Antibody Fv designs against ClpS

The target is the ATP-dependent Clp protease adaptor ClpS from Bacteroidota, a member of a family that delivers proteins to a Clp protease for degradation. The sequence used here may represent one domain of it.

Target sequence: MFIDQKTEGEVREEVISTTKDIKDLILFNDDVHTFDFVIKSLMRICSHSAEQAEQSAYIVHNNGKCTVKHGEVSKIKPMCKALTDQGLTAEVK

The binder is an antibody Fv with a heavy and a light chain. Numbering is sequential along each chain and follows no antibody scheme.

Starting design: VH: EVQLVESGGVLVKPGGSLKLSCAASGFTFSKYNMSWVRQTPEKRLEWVATIFPDGSSTYYTDDVKGRFTVSRDNARNNLFLQMSHLRSEDTGIYYCSRQRKYWSLDFWGRGTTLTVSS VL: DIQMTQSPTSLSVSVGETVTITCRISENILDALAWYQQKEGKSPQLLVYAASKLADGVPSRFSGSGSGTQYSLKINSLQSEDFGNYYCQHIFTELPTFGGGTKVEIK

Folding the sequences together gives this model.
């Protein structure tokens, strides 16, 4: 499914392909915030269940990072900003 | 080599005030949470306060709220504890400590002794 | 608040014995637990972080274990330099607490 509204400034081949831009929201370990702070932030900002947030916080601690959301850039960019506004380290990739 | 050196502990009368200092060296001070922990005469450890790397957030144990203020000078690698309205139960050895890996205090200073007594 | 109960309060043991110290916590802390050793006249030093990970330079005769609400520190084949006080601590929230401590004395 293609969106013709991109014809003004975009290469037509990119407009012809699916227009959804799917990215990962990645949370990184910072050694500053507690488990409880990270868990509450993920539940509030990324709509994690308590179990999902706990598992994600555990992975961040042990592996240095965790993908906490996967989806459209338009939806996950505001989540990334909300996480970084809380002082956490996050990126959209 | 990481070093933490506390100073300022003395005998103070109840109701008095005192500022403790901790000089840090051997690491990038501004990157770490720093904490004050005290040890009572009975050898119990009590967490007192924590301050975030940029000083933006501070946390205190309940019985010192409103009486103690933790602060830091990142340009000079110093941690401080301003204490007021001191009580006899504040007597103890006060340790400056570096917080690493979310929850561990991986370096402790030698401590400075505060005695609050008439 | 998260409550910490450390046991035993004291132990009297011989060199070469195995010691186990237990920390019980009032709620699940997701392995956000550390163990510290304090030798006579010295400041505390980190032994174990993240419930089971040895701090740098700590001898392998020390080990941490447990999960959820119960954690243990084990000292295999205790050496004369191991006597002193031992403390657990949770750092699950911004209001961390210590256990009451365990005094380990050499017979």
């Amino acid at each position: 499914m293609f969106i013709d509204q991109k014809t003004e400034g975009e290469v037509r081949e990119e407009v012809i392909s699916t227009t959804k831009d799917i990215k990962d929201l990645i949370l990184f370990n910072d050694d500053v915030h507690t488990f409880d702070f990270v868990i509450k932030s993920l539940m509030r900002i990324c709509s994690h269940s308590a179990e999902q947030a706990e598992q994600s916080a555990y992975i961040v601690h042990n592996n240095g990072k965790c993908t906490v959301k996967h989806g459209e850039v338009s939806k996950i960019k505001p989540m990334c900003k909300a996480l970084t506004d809380q002082g956490l380290t996050a990126e959209v990739k | 080599e990481v070093q933490l050196v506390e100073s300022g502990g003395v005998l103070v009368k109840p109701g008095g005030s005192l500022k403790l200092s901790c000089a840090a060296s051997g690491f990038t001070f501004s990157k770490y949470n720093m904490s004050w922990v005290r040890q009572t005469p009975e050898k119990r450890l009590e967490w007192v306060a924590t301050i975030f790397p940029d000083g933006s957030s501070t946390y205190y144990t309940d019985d010192v709220k409103g009486r103690f203020t933790v602060s830091r000078d990142n340009a000079r690698n110093n941690l401080f504890l301003q204490m007021s309205h001191l009580r006899s139960e504040d007597t103890g050895i006060y340790y400056c400590s570096r917080q690493r890996k979310y929850w561990s205090l991986d370096f402790w200073g030698r401590g400075t002794t505060l005695t609050v007594s008439s | 608040d998260i409550q910490m109960t450390q046991s035993p309060t004291s132990l009297s043991v011989s060199v070469g014995e195995t010691v186990t110290i237990t920390c019980r916590i009032s709620e699940n802390i997701l392995d956000a637990l550390a163990w510290y050793q304090q030798k006579e006249g010295k400041s505390p030093q980190l032994l174990v972080y993240a419930a089971s990970k040895l701090a740098d330079g700590v001898p392998s005769r020390f080990s941490g274990s447990g999960s959820g609400t119960q954690y243990s520190l084990k000292i295999n084949s205790l050496q004369s330099e191991d006597f002193g006080n031992y403390y657990c601590q949770h750092i699950f929230t911004e209001l961390p607490t210590f256990g009451g401590g365990t005094k380990v004395e050499i017979k």

The site on the target combines a loop (D31, V32, H33 and T34) with helical residues (F35, D36, F37, I39, E54, Y58, H61 and N62), offering a mixture of hydrophobic, polar and acidic groups. Residues marked heavy or light belong to the binder. All structures and outcomes here are computed predictions, not laboratory measurements. Each design is made from, and compared with, the best one so far, called the reference, which at first is the starting design.

Design 1. Heavy N33P changes a CDR-H1 asparagine that rests against target V32 and hydrogen-bonds to its backbone. The variant is expected to bind the target less tightly than the reference, and it is not kept. Proline still touches V32, but the hydrogen bond is gone. Its ring has no donor or acceptor to replace the asparagine amide, which probably accounts for the loss, although proline may also constrain the loop.

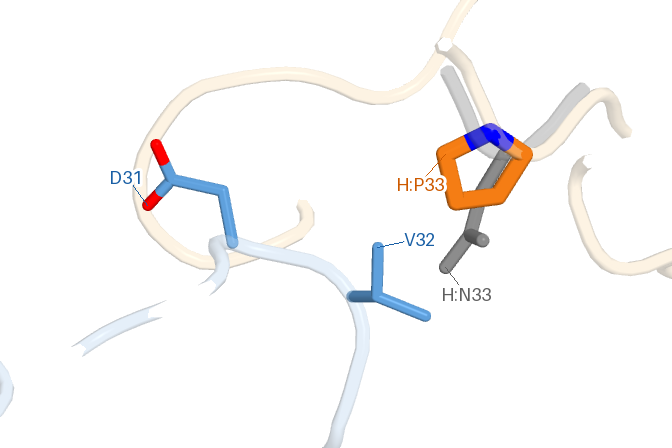
Heavy N33P beside target D31 and V32, with the old side chain in gray, the new one in orange and target residues in blue. Each close-up shows one of several predicted models, with close polar atoms joined by dashes; the text goes by what most predictions agree on, which may be fewer bonds.

Design 2. Heavy N33H/P53T and light F92W are made together. Heavy N33 and P53 both lie against target V32, where N33 also makes its hydrogen bond. Light F92, in CDR-L3, contacts target F35, D36 and I39 and shares a backbone-to-backbone hydrogen bond with D36. In prediction, this combination seems highly unfavorable to binding, and the reference stands. The variant cannot be placed on the target with confidence, so its contacts are unknown. Larger rings at heavy 33 and light 92 may fit poorly, but no one mutation can be blamed.

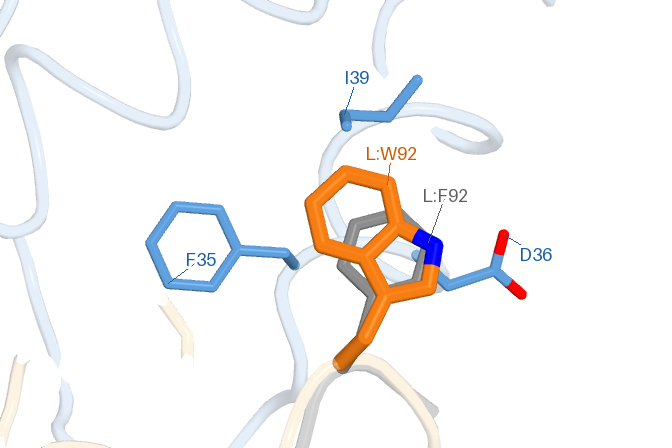
Light F92W with target F35, D36 and I39.

Design 3. Heavy F52M/Y102N and light L30R alter three loops. Heavy F52 lies on target V32 and H33, heavy Y102 only grazes target D31, F35 and H61, and light L30 meets target F35 and E54. For this set, predicted binding is lower, and it is dropped. No reliable arrangement of the complex emerges. Losing two aromatic rings and putting a charge in place of a leucine could weaken hydrophobic contact, though the three effects cannot be separated.

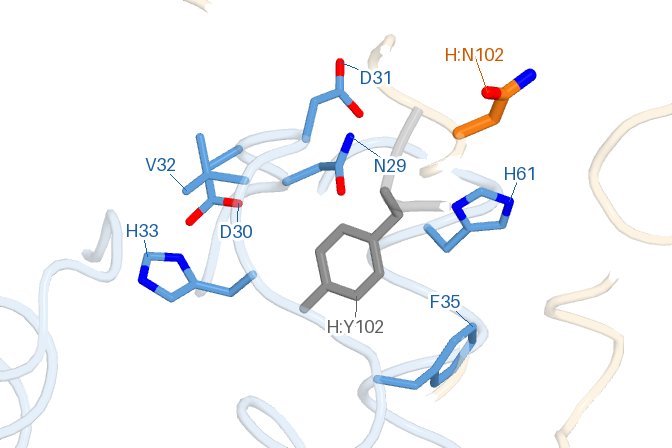
Heavy Y102N, laid onto the reference pose, with target N29, D30, D31, V32, H33, F35 and H61.

Design 4. Heavy N33G/K101R and light F92V replace the asparagine bonded to target V32, a CDR-H3 lysine that just reaches target D31, and the phenylalanine on target F35, D36 and I39. The variant's predicted affinity sinks far below that of the reference, which stays in place. Its position on the target is uncertain. Glycine removes a hydrogen-bonding side chain and valine has much less reach than phenylalanine, so either could contribute, and the arginine cannot be judged separately.

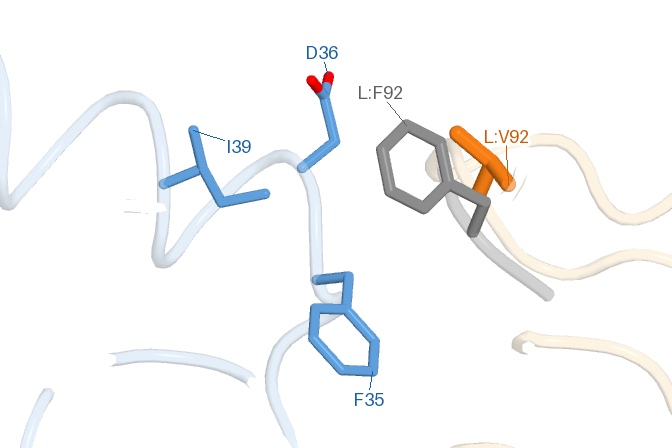
Light F92V, superposed on the reference pose, with target F35, D36 and I39.

Design 5. Light T93H changes a CDR-L3 threonine that sits against target D36. The predicted effect on binding is a severe impairment, and the threonine stays. The modelled complex is too uncertain to show what histidine touches. One possibility is that the ring is too bulky beside D36, where it could disturb the backbone hydrogen bond made by neighboring light F92.

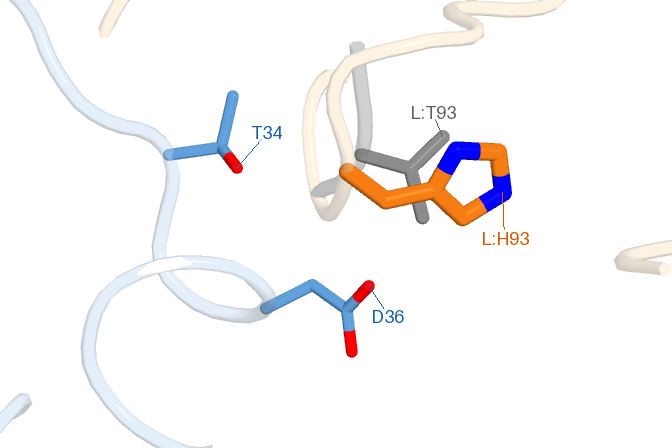
Light T93H next to target T34 and D36.

Design 6. Light T93L puts a nonpolar side chain in place of the same threonine on target D36. The variant is predicted to bind much less avidly than the reference and is set aside. Again there is no dependable pose. Leucine and histidine differ in polarity, yet both are larger than threonine and lack its hydroxyl and its branch next to the backbone. This suggests that the position needs threonine's compact shape, its hydroxyl, or both.

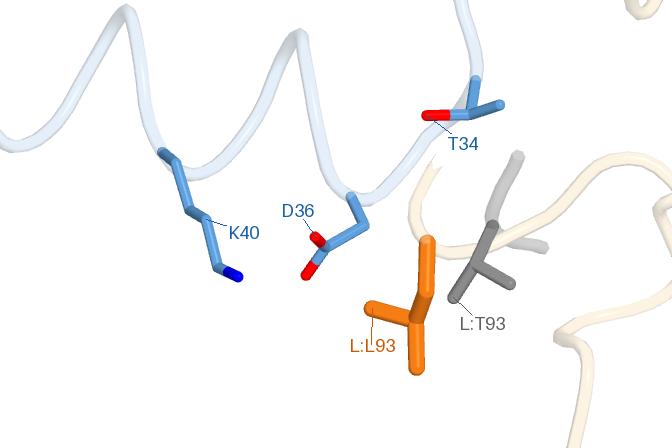
Light T93L with target T34, D36 and K40.

Design 7. Light F92Q, made alone, replaces the ring that contacts target F35, D36 and I39. This variant is expected to bind far less tightly than the reference, so the phenylalanine is retained. The prediction does not settle on a binding mode. Glutamine still has the backbone atoms to bond with D36, but its flexible, polar side chain is probably a poor partner for the hydrophobic F35 and I39. This is the first single mutation to show that the light 92 side chain matters.

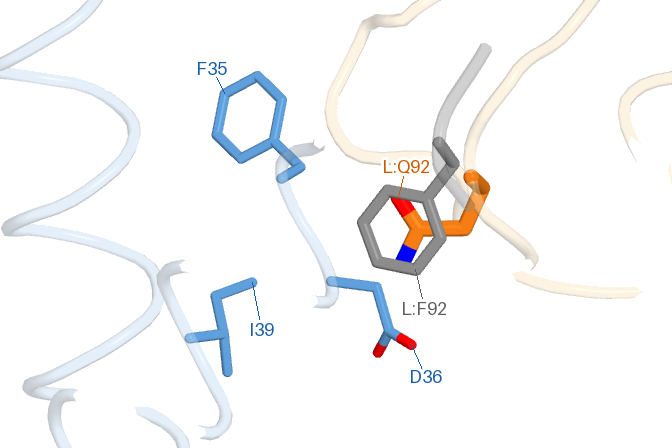
Light F92Q, overlaid on the reference pose, with target F35, D36 and I39.

Design 8. Light T93Y exchanges the threonine against target D36 for an aromatic residue that also carries a hydroxyl. The computed result suggests that it is strongly unfavorable to binding, and it is not adopted. No trustworthy contacts can be read from the model. Tyrosine holds its hydroxyl much farther from the backbone, so it cannot mimic threonine. Together with histidine and leucine, it points to limited room at this position.

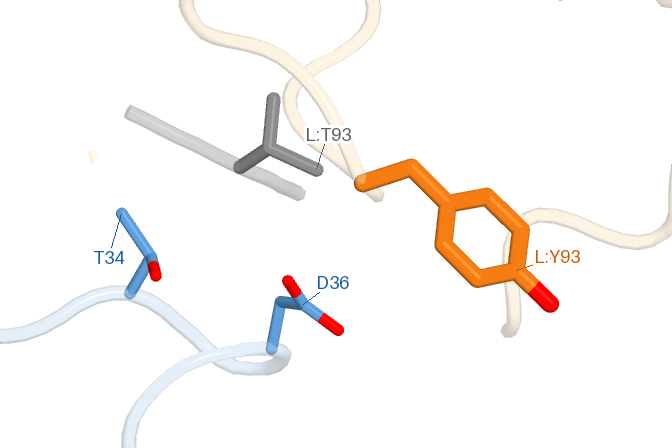
Light T93Y, placed on the reference pose, with target T34 and D36.

Design 9. Light E94T removes a CDR-L3 glutamate that touches and hydrogen-bonds to target T34 while lying close to the like charge of target D36. For this mutation, predicted binding is much lower, and the reference is unchanged. The variant has no well-defined placement on the target. Threonine should relieve the repulsion but may be too short to maintain the bond to T34. The glutamate's contacts appear to be worth more than its charge costs.

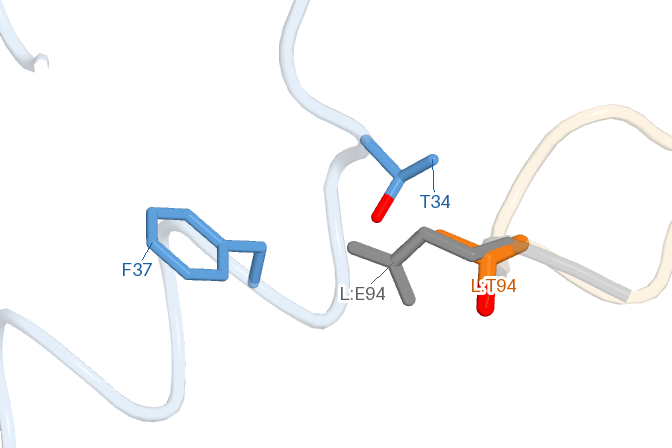
Light E94T with target T34 and F37.

Design 10. Heavy F52R and light D31N/F92V are combined. Heavy F52 covers target V32 and H33, light D31 in CDR-L1 touches and hydrogen-bonds to target Y58, and light F92 lies on target F35, D36 and I39. The variant's computed affinity falls far below that of the reference, and it is discarded. Its pose is unresolved. As in design 3, two aromatic side chains are removed, and the result agrees with the sensitivity of light 92 seen in design 7. It says little about light D31N itself.

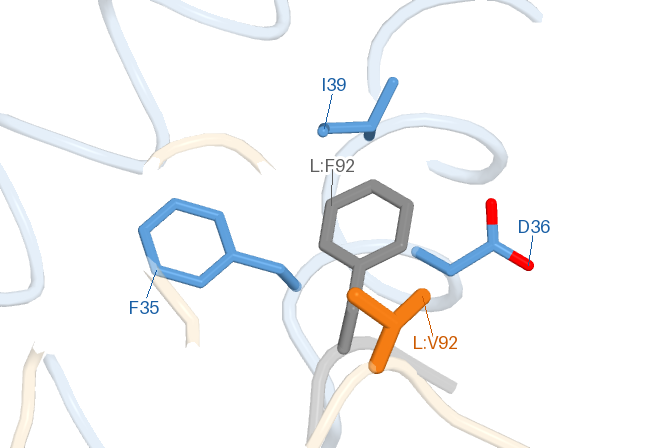
Light F92V, laid onto the reference pose, beside target F35, D36 and I39.

Design 11. Light I91T changes a CDR-L3 isoleucine that makes only glancing contact with target T34. The predicted effect on binding is an improvement, and this design becomes the reference. Threonine makes the same marginal contact, so its direct interactions do not explain the gain. A smaller, more polar residue that keeps the branched shape might help position the adjacent light F92, T93 and E94.

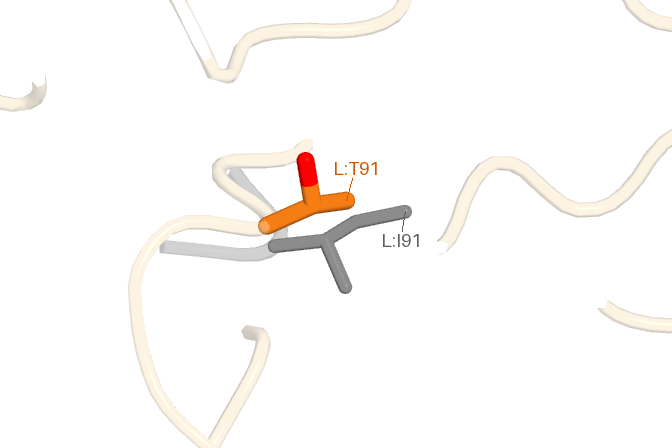
Light I91T, with no target residue close enough to be drawn.

Design 12. Heavy Y102L changes a CDR-H3 tyrosine that is more engaged in the current reference than at the start. It lies against target F35 and H61 and hydrogen-bonds to the backbone of H61 and N62 and to the N62 side chain. The variant is predicted to bind more avidly than the reference and takes its place. Leucine keeps the contacts with F35 and H61 and makes none of the hydrogen bonds. Hydrophobic fit seems to matter more here, perhaps because the tyrosine's bonds do little more than replace those it would make with water.

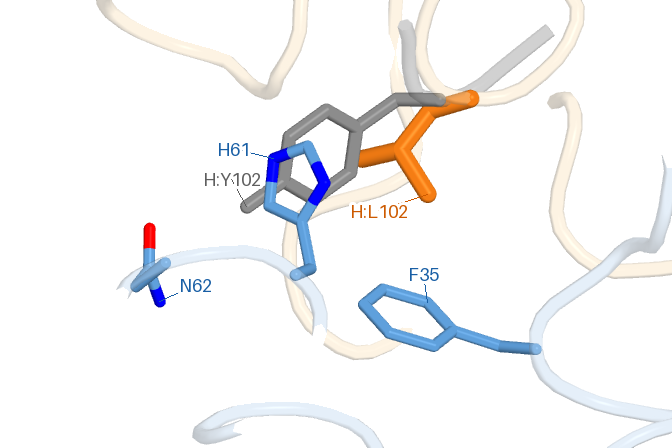
Heavy Y102L with target F35, H61 and N62.

Design 13. Heavy S57Q/L105M and light D31L are introduced together. Neither heavy residue has a stable contact with the target, while light D31 hydrogen-bonds to target Y58. The variant is expected to bind more tightly than the reference, and all three mutations are carried forward. Light L31 now rests against Y58, and heavy Q57 and M105 still make no consistent contact. Elsewhere, light K53 gains a hydrogen bond to target H61 and light A32 loses contact with target F35. Leucine is a plausible partner for a tyrosine ring, but indirect effects of the heavy mutations could also explain the gain.

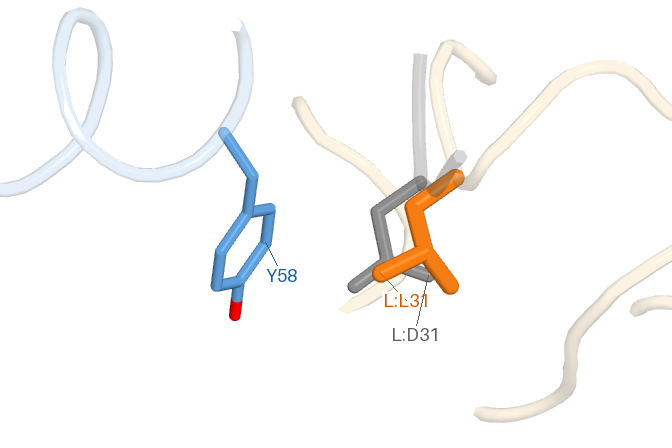
Light D31L beside target Y58.

Design 14. Heavy Q99I changes a CDR-H3 glutamine with no persistent target contact. The mutation seems inconsequential for predicted binding, so the reference keeps its glutamine. Isoleucine makes no lasting contact either. The position presumably tolerates this change in polarity because it lies outside the contact surface.

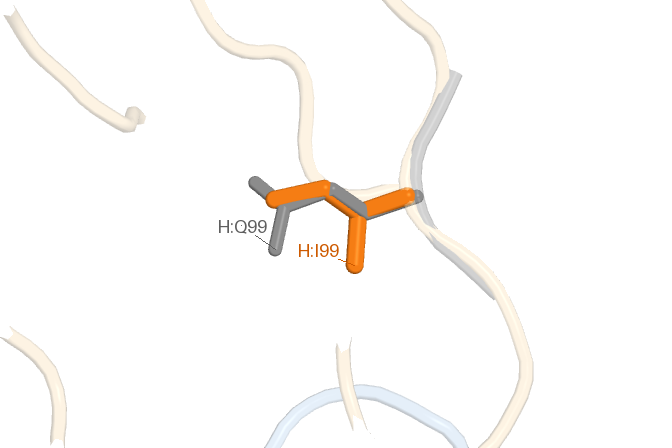
Heavy Q99I, with no target residue near enough to be shown.

Design 15. Light L31Q replaces the leucine that lies against target Y58. For this mutation, predicted binding is about steady, and the leucine remains in the reference. Glutamine only brushes Y58, and the hydrogen bond from light K53 to target H61 disappears. Neither contact therefore seems essential, which cautions against crediting the gain in design 13 to leucine's hydrophobic contact.

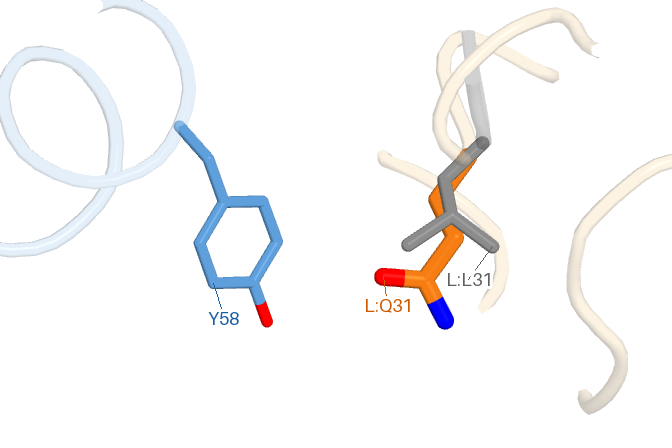
Light L31Q beside target Y58.

Design 16. Heavy W103H changes a CDR-H3 tryptophan that lay on target F35 and H61 at the start but now contacts target T34 and hydrogen-bonds to the backbone of target V32. The variant's modelled affinity sinks below that of the reference, and the tryptophan is kept. Histidine touches target D31, V32, H33 and T34 and hydrogen-bonds to the backbone of D31, V32 and H33. The bond from light K53 to target H61 is lost, but that also happened in design 15 without a clear penalty. The added contacts do not explain the decline; the larger, more hydrophobic tryptophan may simply fill the space better.

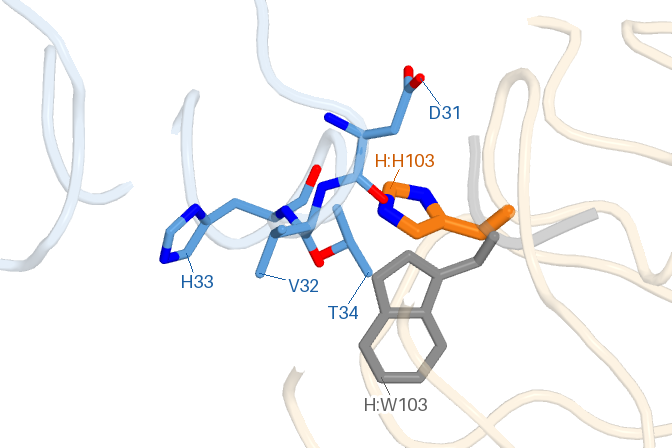
Heavy W103H along target D31, V32, H33 and T34.

Design 17. Heavy L102R replaces the leucine on target F35 and H61 with a long, charged side chain. The predicted effect on binding is an impairment, and the reference stands. Arginine keeps both contacts and adds a hydrogen bond to H61, while heavy R100 comes into contact with target D31. Partly burying a charge beside F35 may cost more than the bond returns. Both tyrosine and arginine make hydrogen bonds from this position, and leucine is predicted to do better than either.

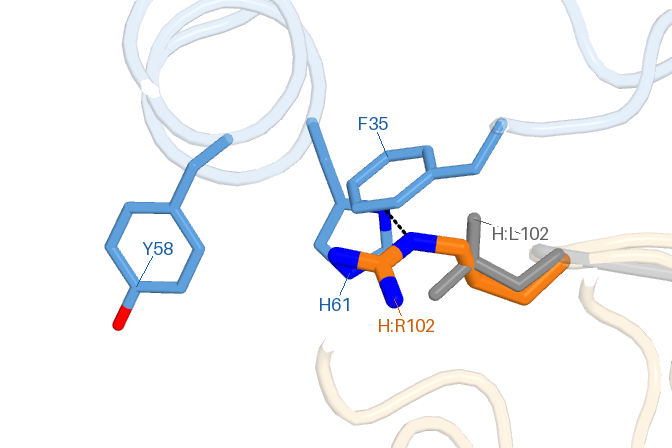
Heavy L102R with target F35, Y58 and H61.

The best design overall is design 13, which carries heavy S57Q/Y102L/L105M and light D31L/I91T. It is predicted to bind far better than the starting design, and its interface is modelled with confidence.

Final design: VH: EVQLVESGGVLVKPGGSLKLSCAASGFTFSKYNMSWVRQTPEKRLEWVATIFPDGSQTYYTDDVKGRFTVSRDNARNNLFLQMSHLRSEDTGIYYCSRQRKLWSMDFWGRGTTLTVSS VL: DIQMTQSPTSLSVSVGETVTITCRISENILLALAWYQQKEGKSPQLLVYAASKLADGVPSRFSGSGSGTQYSLKINSLQSEDFGNYYCQHTFTELPTFGGGTKVEIK

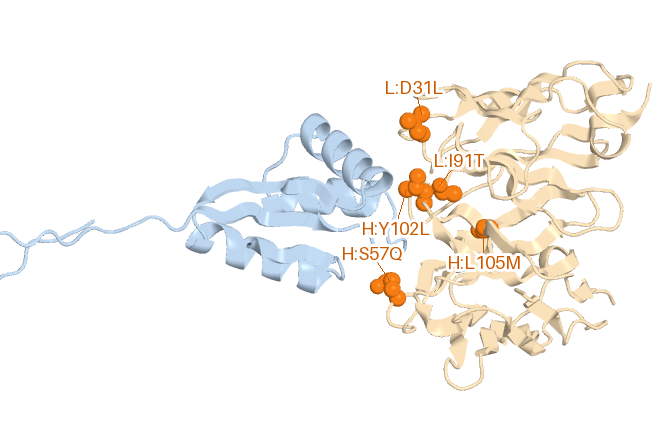
The final complex, with the target in pale blue, the binder in pale orange and the side chains that differ from the start as orange spheres.

On this target, the predictions favor a closely fitted CDR-L3 over target T34, F35, D36 and I39. That means phenylalanine at light 92 for the hydrophobic patch, with its backbone bonded to T34 and D36, a compact threonine at light 93, and glutamate at light 94 to reach T34 despite the nearby D36. Threonine is preferred to isoleucine at light 91, for reasons the contacts do not reveal.

On the heavy chain, the predictions favor the hydrogen-bonding N33 and the large W103 against the target loop around V32, and an uncharged, hydrophobic leucine at heavy 102 against target F35 and H61. Heavy F52 and P53 also cover V32, and light L30 meets target E54, but these were changed only in combinations, so their individual needs are unsettled. Light 31, beside target Y58, accepts leucine or glutamine, and heavy 99 accepts glutamine or isoleucine.

The predictions argue against more bulk at light 93, a polar replacement for the ring at light 92, a shorter residue at light 94 and proline at heavy 33. They also disfavor giving up hydrophobic fit at heavy 102 or 103 in exchange for extra hydrogen bonds.